Reshaping an antibody against a PemK/MazF family toxin

A proline, its rigid ring set in a loop between a leucine and a lysine, marked the site addressed here. The target was a type II toxin-antitoxin system toxin of the PemK/MazF family, from Actinomycetota, and the binder was an antibody Fv.

Target sequence: MNRGDVCWVELPSEKRRPAVVLTRTEAIPVMRKVTVAFLTGTVRDIPTEVRLGPDDGLPKECVASLDNLRAINRALLSEPIAGLSGPRMHEVCKALAIATGCD

Starting design: VH: EVQLVESGGGLVQPGGSLRLSCAASGFDIYDSYMHWVRQAPGKGLEWVAYIYPESGTTSYADSVKGRFTISADTSKNTAYLQMNSLRAEDTAVYYCARIDVSEWDTGRLAMDYWGQGTLVTVSS VL: DIQMTQSPSSLSASVGDRVTITCRASQSVYSLLAWYQQKPGKAPKLLIYSASSLQSGVPSRFSGSRSGTDFTLTISSLQPEDFATYYCQQDRFGVPPTFGQGTKVEIK

The two are predicted to dock like this:
């Protein structure tokens, strides 16, 4: 599991949700929880969203929503279905800075 | 109930044309990747093409690029494969199959339903 | 394009045997690998999706696993109805899907 991986989050009593891993790769093996941003098909076209799609290895167009962060127990993350490139993760980081007021 | 029914196979001369149809029921092809996969006699499975009707995105195997065209008519819930400039090596059973992406969170992301296949024979 | 190298190409086994079939991807396909069973004159049938998830209606003696770009289909105790040809297929989005060459499982 690496930063930038897209995984399913397997929550009890809920439909599984896709999310991108934000936690830096070398910390993941030593942490119980990893920070993720959820993906959604609902596009609001706001600066805290990053548009993703088939060119990123995803089945259809969606957004990573950086307003929707959660620390998730690592055991609840599936094996990855895709991985975002370095440039795409840079866009994610810019949207995160906006979402957290760190810009 | 999900069903895929291929039709349009037959005997054709080299250089000829055929149009295959894949009539779908029990789901909306608009939100699915519709695939054609072929199998030559005694051989393995070879992917041919797909269409994602929602975006109109298509993709083709190198062996058929420029000769085959995949299309969809969502009002008829049917995918098509137009095959031109047919060659003996195109002789195969042609299957259609789907990958359903209608719900983001349910994706098996695999060809879970296949048709029965339609035989295309290219022979002089 | 991503090449799928499947091995063995054929095997002979007895009812009750543990059978293992492997597939190697030429580059990362993440977990997007499926296994299909095909009997003569029939369409392929999905067994395993997302490397290790069992399709509905498939017996629990079938299982899949992933280690990097190496994938394994295991039949824990072979049954008479399991004599068939098995295919792996990568379906990573953004690249053309590709199948392994197939593994014919025959009765010994």
């Amino acid at each position: 599991m690496n930063r930038g991986d897209v995984c399913w989050v397997e929550l009890p009593s809920e439909k599984r949700r896709p999310a991108v891993v934000l936690t830096r790769t070398e910390a993941i093996p030593v942490m119980r929880k990893v920070t993720v941003a959820f993906l959604t098909g609902t596009v609001r076209d706001i600066p805290t969203e990053v548009r993703l799609g088939p060119d990123d290895g995803l089945p259809k167009e969606c957004v990573a929503s950086l307003d929707n962060l959660r620390a998730i127990n690592r055991a609840l993350l599936s094996e990855p279905i895709a991985g975002l490139s370095g440039p795409r993760m840079h866009e994610v980081c810019k949207a995160l800075a906006i979402a957290t007021g760190c810009d | 109930e999900v069903q895929l029914v291929e039709s349009g196979g037959g005997l054709v001369q080299p250089g000829g044309s055929l149009r295959l149809s894949c009539a779908a029921s029990g789901f909306d092809i608009y939100d699915s990747y519709m695939h054609w996969v072929r199998q030559a006699p005694g051989k393995g499975l070879e992917w041919v093409a797909y269409i994602y009707p929602e975006s109109g995105t298509t993709s083709y195997a190198d062996s058929v690029k420029g000769r085959f065209t995949i299309s969809a008519d969502t009002s008829k819930n049917t995918a098509y494969l137009q095959m031109n400039s047919l060659r003996a090596e195109d002789t195969a059973v042609y299957y259609c199959a789907r990958i359903d992406v209608s719900e983001w969170d349910t994706g098996r992301l695999a060809m879970d339903y296949w048709g029965q296949g339609t035989l295309v024979t290219v022979s002089s | 394009d991503i090449q799928m190298t499947q091995s063995p190409s054929s095997l002979s086994a007895s009812v009750g045997d543990r059978v293992t079939i492997t597939c190697r991807a030429s580059q990362s396909v993440y977990s997007l690998l499926a296994w299909y069973q095909q009997k003569p004159g029939k369409a392929p049938k999905l067994l395993i999706y997302s490397a290790s998830s069992l399709q509905s209606g498939v017996p629990s003696r079938f299982s899949g696993s992933r280690s990097g770009t190496d994938f394994t289909l295991t039949i824990s105790s072979l049954q008479p109805e399991d004599f068939a040809t098995y295919y792996c297929q990568q379906d990573r989005f953004g690249v053309p899907p590709t199948f392994g060459q197939g593994t014919k499982v025959e009765i010994k």

All structures were computed, and the effect of each substitution was judged from the predicted interface, never measured. Numbering runs sequentially along each chain, without an antibody numbering scheme. Binder residues carry VH or VL, and all others belong to the target.

The proline was target P59. In the starting model it was surrounded by VH Y33, V101, W104 and L109 and by VL F93, while VH Y52 lay against neighbouring K60. CDR-L1 covered a second patch, target E79 to G83. Each step modified the working design, meaning the best one so far.

The first step, VH Y33W, left predicted affinity about level. The tryptophan kept this CDR-H1 position's hydrogen bond to the target P59 backbone and reached P54, while VH S102 lost its backbone hydrogen bond to K60. Either aromatic seemed acceptable, and the tyrosine stayed.

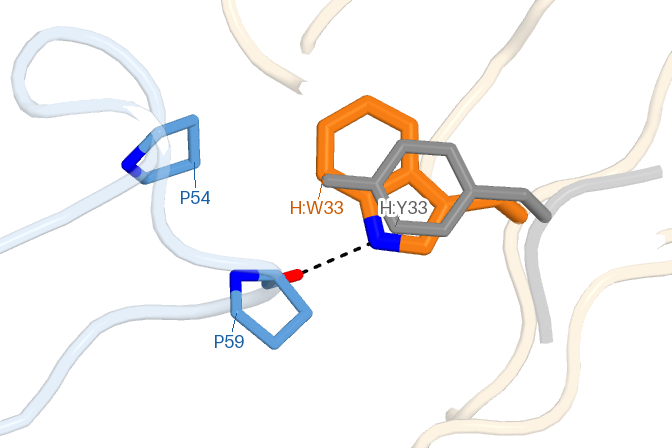
VH Y33W beside target P54 and P59, with the old side chain gray, the new one orange and target residues blue, as in all close-ups. Each close-up shows one of several predicted models, with close polar atoms joined by dashes; only those that persist from model to model count as bonds in the text.

With VL F93Y, predicted affinity fell. Both rings lay against target G57, L58 and P59, so the local CDR-L3 contacts did not explain the drop. Farther away, VH W104 gained contact with T40, but backbone hydrogen bonds from VH S102 to K60 and VH D105 to R16 disappeared. The phenylalanine was retained.

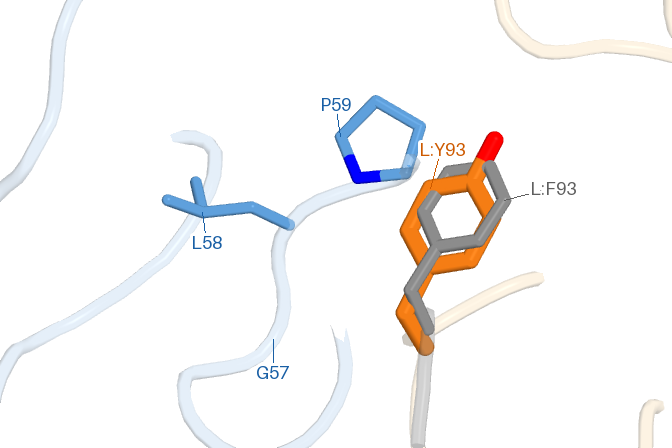
VL F93Y with target G57, L58 and P59.

VH W104V was a far poorer predicted binder. The CDR-H3 tryptophan had spanned target P18, L39, P59, K60 and C62, whereas valine reached only P18. A small branched side chain probably could not fill a space suited to a broad, flat ring, and it was discarded.

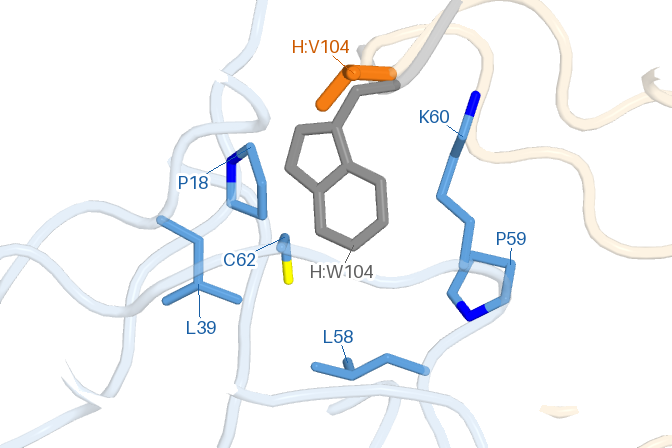
VH W104V among target P18, L39, P59, K60 and C62.

VH W104Y + VL Y30L came out far behind in the prediction and was dropped. The model could not place this antibody reliably, so no new contacts could be read. The pair had shrunk both the CDR-H3 tryptophan and the CDR-L1 ring covering target P80 to G83, and their effects could not be separated.

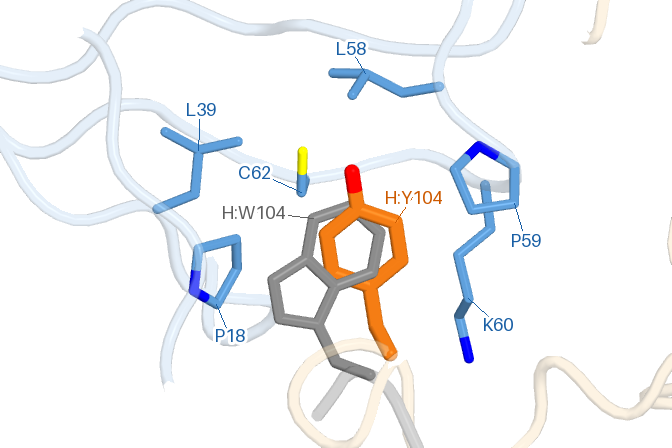
VH W104Y with target P18, L39, P59, K60 and C62.

The predicted effect of VH V101P + VH D105T was strongly negative. Both original residues had made backbone hydrogen bonds, VH V101 to target K60 and VH D105 to R16, and the variant had no dependable pose. Proline restricts backbone shape and may have distorted CDR-H3, although threonine could also have contributed. Neither was kept.

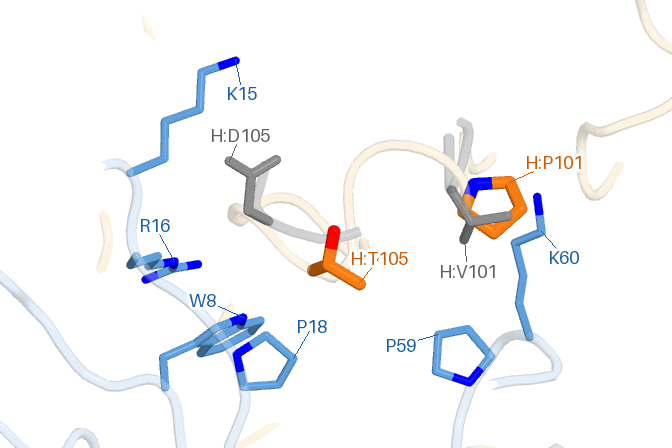
VH V101P + VH D105T near target R16, P18, P59 and K60.

VL Y30F made no appreciable difference to predicted affinity. Phenylalanine covered target P80, I81, A82 and G83 just as tyrosine had, suggesting that the hydroxyl added little. The working design remained the starting sequence.

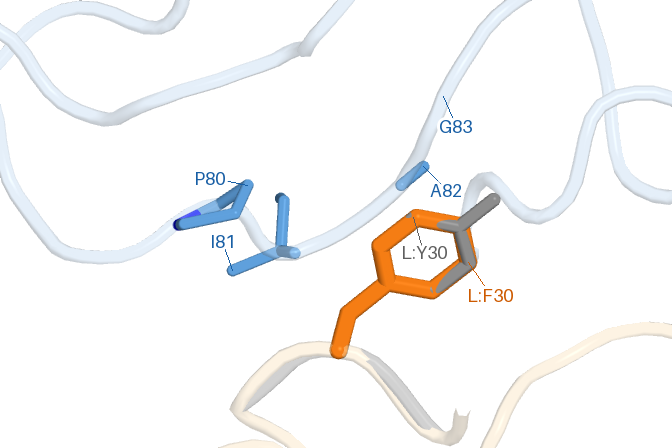
VL Y30F against target P80, I81, A82 and G83.

VH D105N + VL F93S was expected to hurt binding. The asparagine preserved the backbone bond to target R16 and touched P18. The serine hydrogen-bonded to the L58 backbone but gave up the ring's contact with P59. VH D31 gained a salt bridge to K60, while VH V101 and S102 lost their backbone bonds to it. The new polar contacts apparently did not compensate, and the pair was set aside.

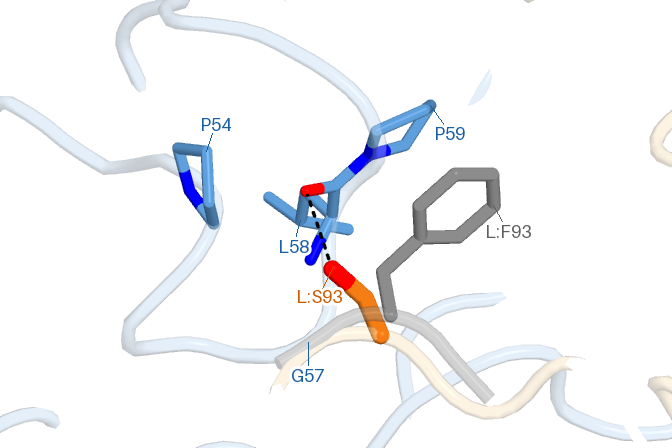
VL F93S with target G57, L58 and P59.

Predicted affinity rose with VL D91A. Neither aspartate nor alanine at this CDR-L3 position contacted the target consistently, so direct contacts offered no explanation. Removing a charge may have helped the surrounding loops settle. The alanine entered the working design.

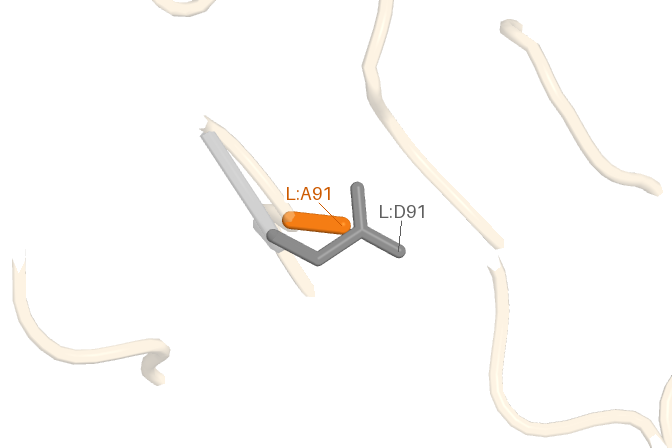
VL D91A, with no target residue close enough to be drawn.

VH G107S + VL G94E lowered predicted affinity and was not adopted. The glutamate lay against target D55, bringing like charges together where glycine had only grazed P54. The serine lost the backbone bond that VH G107 had made to R16, and VH Y52 and S102 lost contact with K60. Either the acidic pairing or reduced loop flexibility could have been responsible.

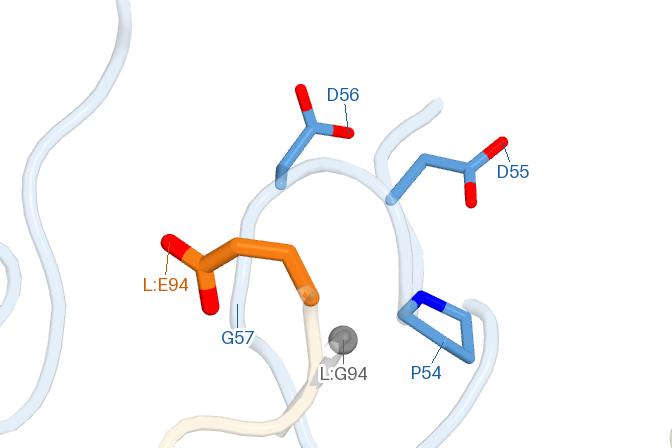
VL G94E near target P54, D55, D56 and G57.

For VH Y33V + VH Y52N, predicted affinity fell steeply, and no reliable arrangement of the complex emerged. In the working design, VH Y33 had rested on target P59 and bonded to its backbone, while VH Y52 lay against K60. The smaller replacements probably left this loop poorly supported, so both tyrosines stayed.

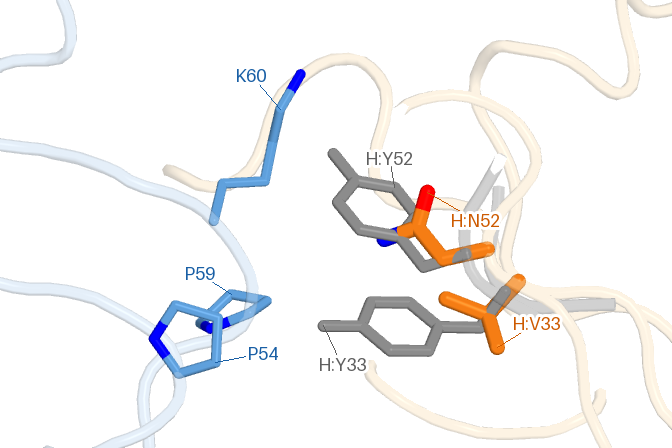
VH Y33V + VH Y52N with target P54, P59 and K60.

VH D105S + VL L32K proved a much poorer predicted binder. Serine kept the backbone bond to target R16 but lacked the salt bridge to K15 that aspartate made in the working design. Lysine still touched I81 and bonded to the G57 backbone, yet placed a charge beside a hydrophobic residue, which may have been costly. VH V101 and S102 also lost their bonds to K60. Despite new salt bridges from VH D31 to K60 and VH E103 to K15, the pair was rejected.

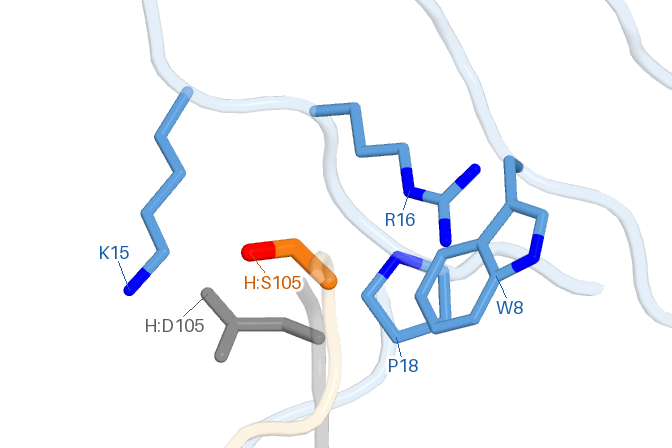
VH D105S with target K15, R16 and P18.

VH T57R + VH D105H came out ahead in the prediction. In CDR-H2, where threonine had made no lasting contact, arginine reached target P54 and formed a salt bridge with D55. Histidine gave up the K15 salt bridge but kept the R16 backbone bond and laid its ring against W8 and P18. Charge pairing and ring packing were both plausible contributors, and the two substitutions were carried forward together.

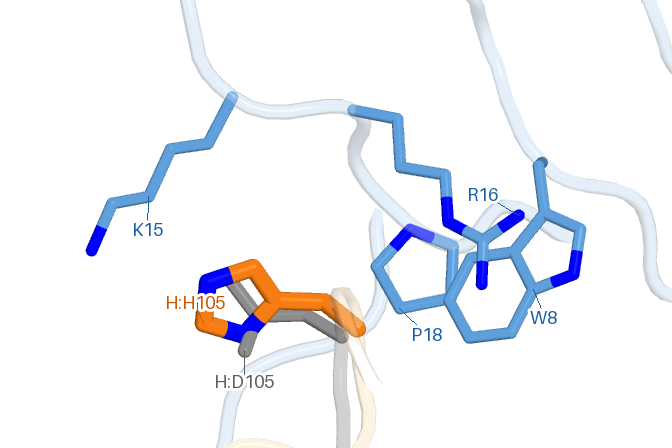
VH D105H with target W8, K15, R16 and P18.

VH Y33W + VL F93T had a large negative predicted effect and was abandoned. Tryptophan again bonded to the target P59 backbone and reached P54, but neither it nor the threonine packed against P59 as the old rings had. Because VH Y33W alone had been neutral in the starting design, suspicion fell mainly on the threonine, though it was not tested alone.

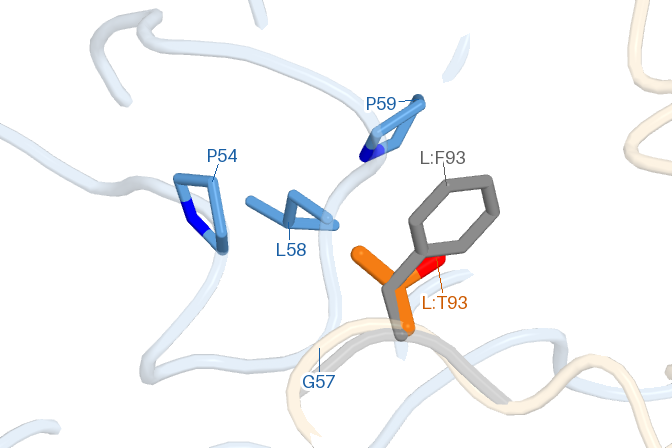
VL F93T near target P54, G57, L58 and P59.

With VH Y33T + VL F93L, predicted affinity dropped sharply and the antibody's placement became uncertain. Both aromatic rings at these positions had touched target P59. Leucine preserved hydrophobic character, but that was evidently insufficient in this combination, and the working design stood.

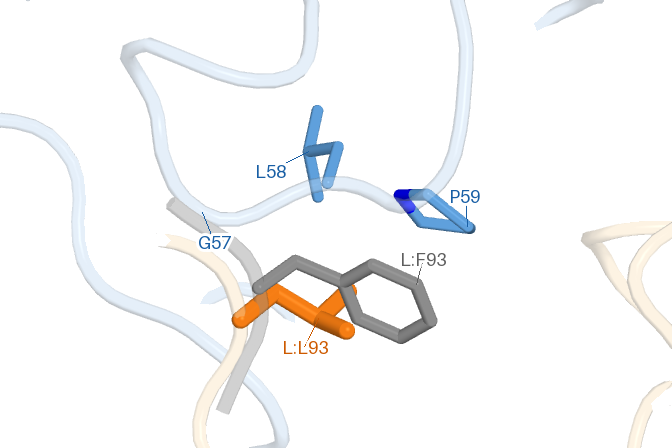
VL F93L with target G57, L58 and P59.

VH W104Y, now on its own, came out behind in the prediction. Tyrosine retained contact with target P18, P59, K60 and C62 but missed W8, L39 and L58, which tryptophan reached in the working design. Together with the valine result, this suggested that the breadth of the ring mattered. Tryptophan remained.

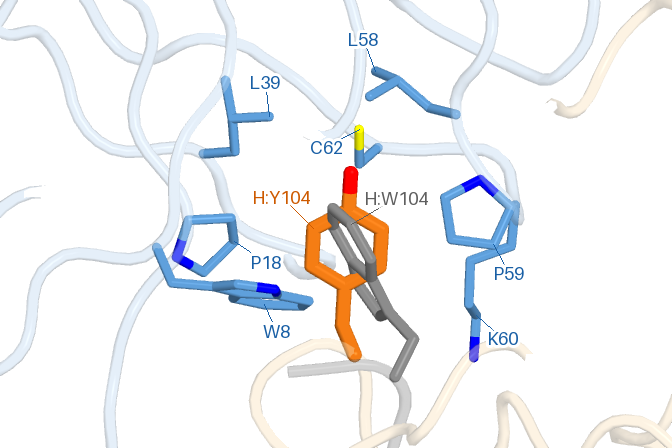
VH W104Y among target W8, P18, L39, L58, P59, K60 and C62.

The predicted effect of VH Y52F + VH L109I was negative. Phenylalanine still lay against target K60, but isoleucine lost the leucine's contact with P59, and VH Y33 stopped packing there too. Moving the side chain's branch point may have loosened the fit around the proline, though the missing hydroxyl could also have mattered. Neither change was taken up.

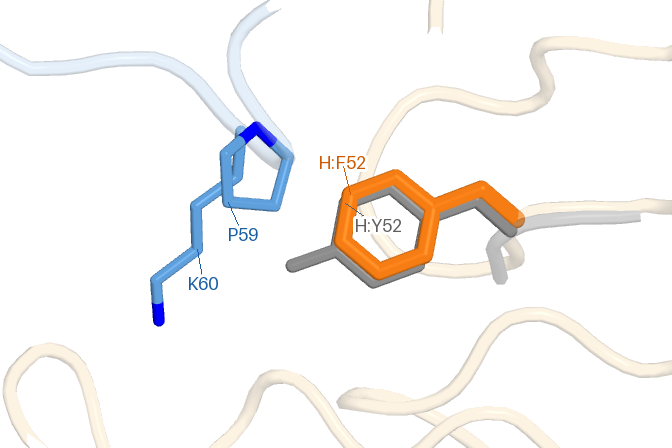
VH Y52F beside target P59 and K60.

VH I99L + VL S31I was expected to help binding. VH position 99 made no steady target contact with either residue. In CDR-L1, isoleucine gave up the serine's side-chain hydrogen bond to target P80, kept the bond between the backbones, and packed against E79 and I81. This added nonpolar contact was a plausible cause, although an indirect effect of the leucine could not be excluded. Both joined the working design.

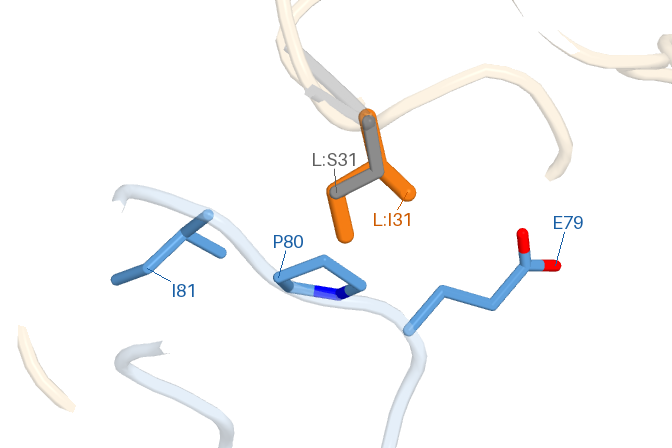
VL S31I with target E79, P80 and I81.

VH W104R + VL I31F sent predicted affinity far down and was discarded. Arginine found no stable contact where tryptophan had covered target W8, P18, P59 and K60, and VH Y52, V101 and H105 lost interactions as well. Phenylalanine lay on E79, P80 and I81 but lacked the backbone bond to P80. Losing tryptophan fitted the earlier pattern, though either substitution could have contributed.

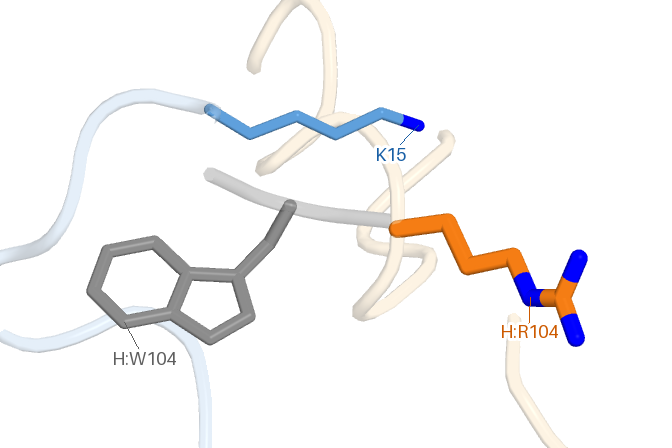
VH W104R near target K15, with the old binder laid onto the new pose.

The best design overall carried VH T57R + I99L + D105H and VL S31I + D91A. It was a far better predicted binder than the start, with a confidently modelled interface.

Final design: VH: EVQLVESGGGLVQPGGSLRLSCAASGFDIYDSYMHWVRQAPGKGLEWVAYIYPESGRTSYADSVKGRFTISADTSKNTAYLQMNSLRAEDTAVYYCARLDVSEWHTGRLAMDYWGQGTLVTVSS VL: DIQMTQSPSSLSASVGDRVTITCRASQSVYILLAWYQQKPGKAPKLLIYSASSLQSGVPSRFSGSRSGTDFTLTISSLQPEDFATYYCQQARFGVPPTFGQGTKVEIK

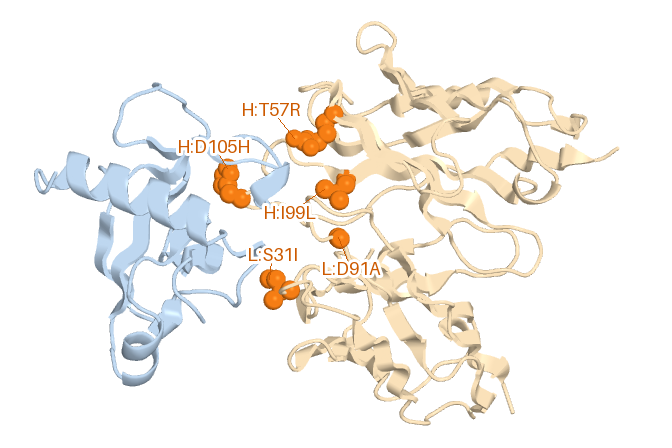
The final complex, with the target pale blue, the binder pale orange and side chains that differ from the start as orange spheres.

The predictions favored a binder that enclosed target P59 and K60 with aromatic and nonpolar side chains: tryptophan at VH 104, phenylalanine at VL 93, aromatics at VH 33 and 52, valine at VH 101 and leucine at VH 109. The best design also preserved CDR-H3 backbone bonds to target K60 and R16. On the second patch, the predictions favored a ring at VL 30 and nonpolar residues at VL 31 and 32 against target I81, with VL R66 pairing with E79.

At the edges, arginine at VH 57 facing target D55 and histidine at VH 105 against W8 were favored as a pair, and alanine was preferred to aspartate at VL 91. The changes to avoid, according to the predictions, were replacing VH W104, adding a hydroxyl to VL F93 and shrinking the rings around P59. With less certainty, since they appeared only in pairs, the same held for proline at VH 101, lysine beside target I81 and an acid facing target D55.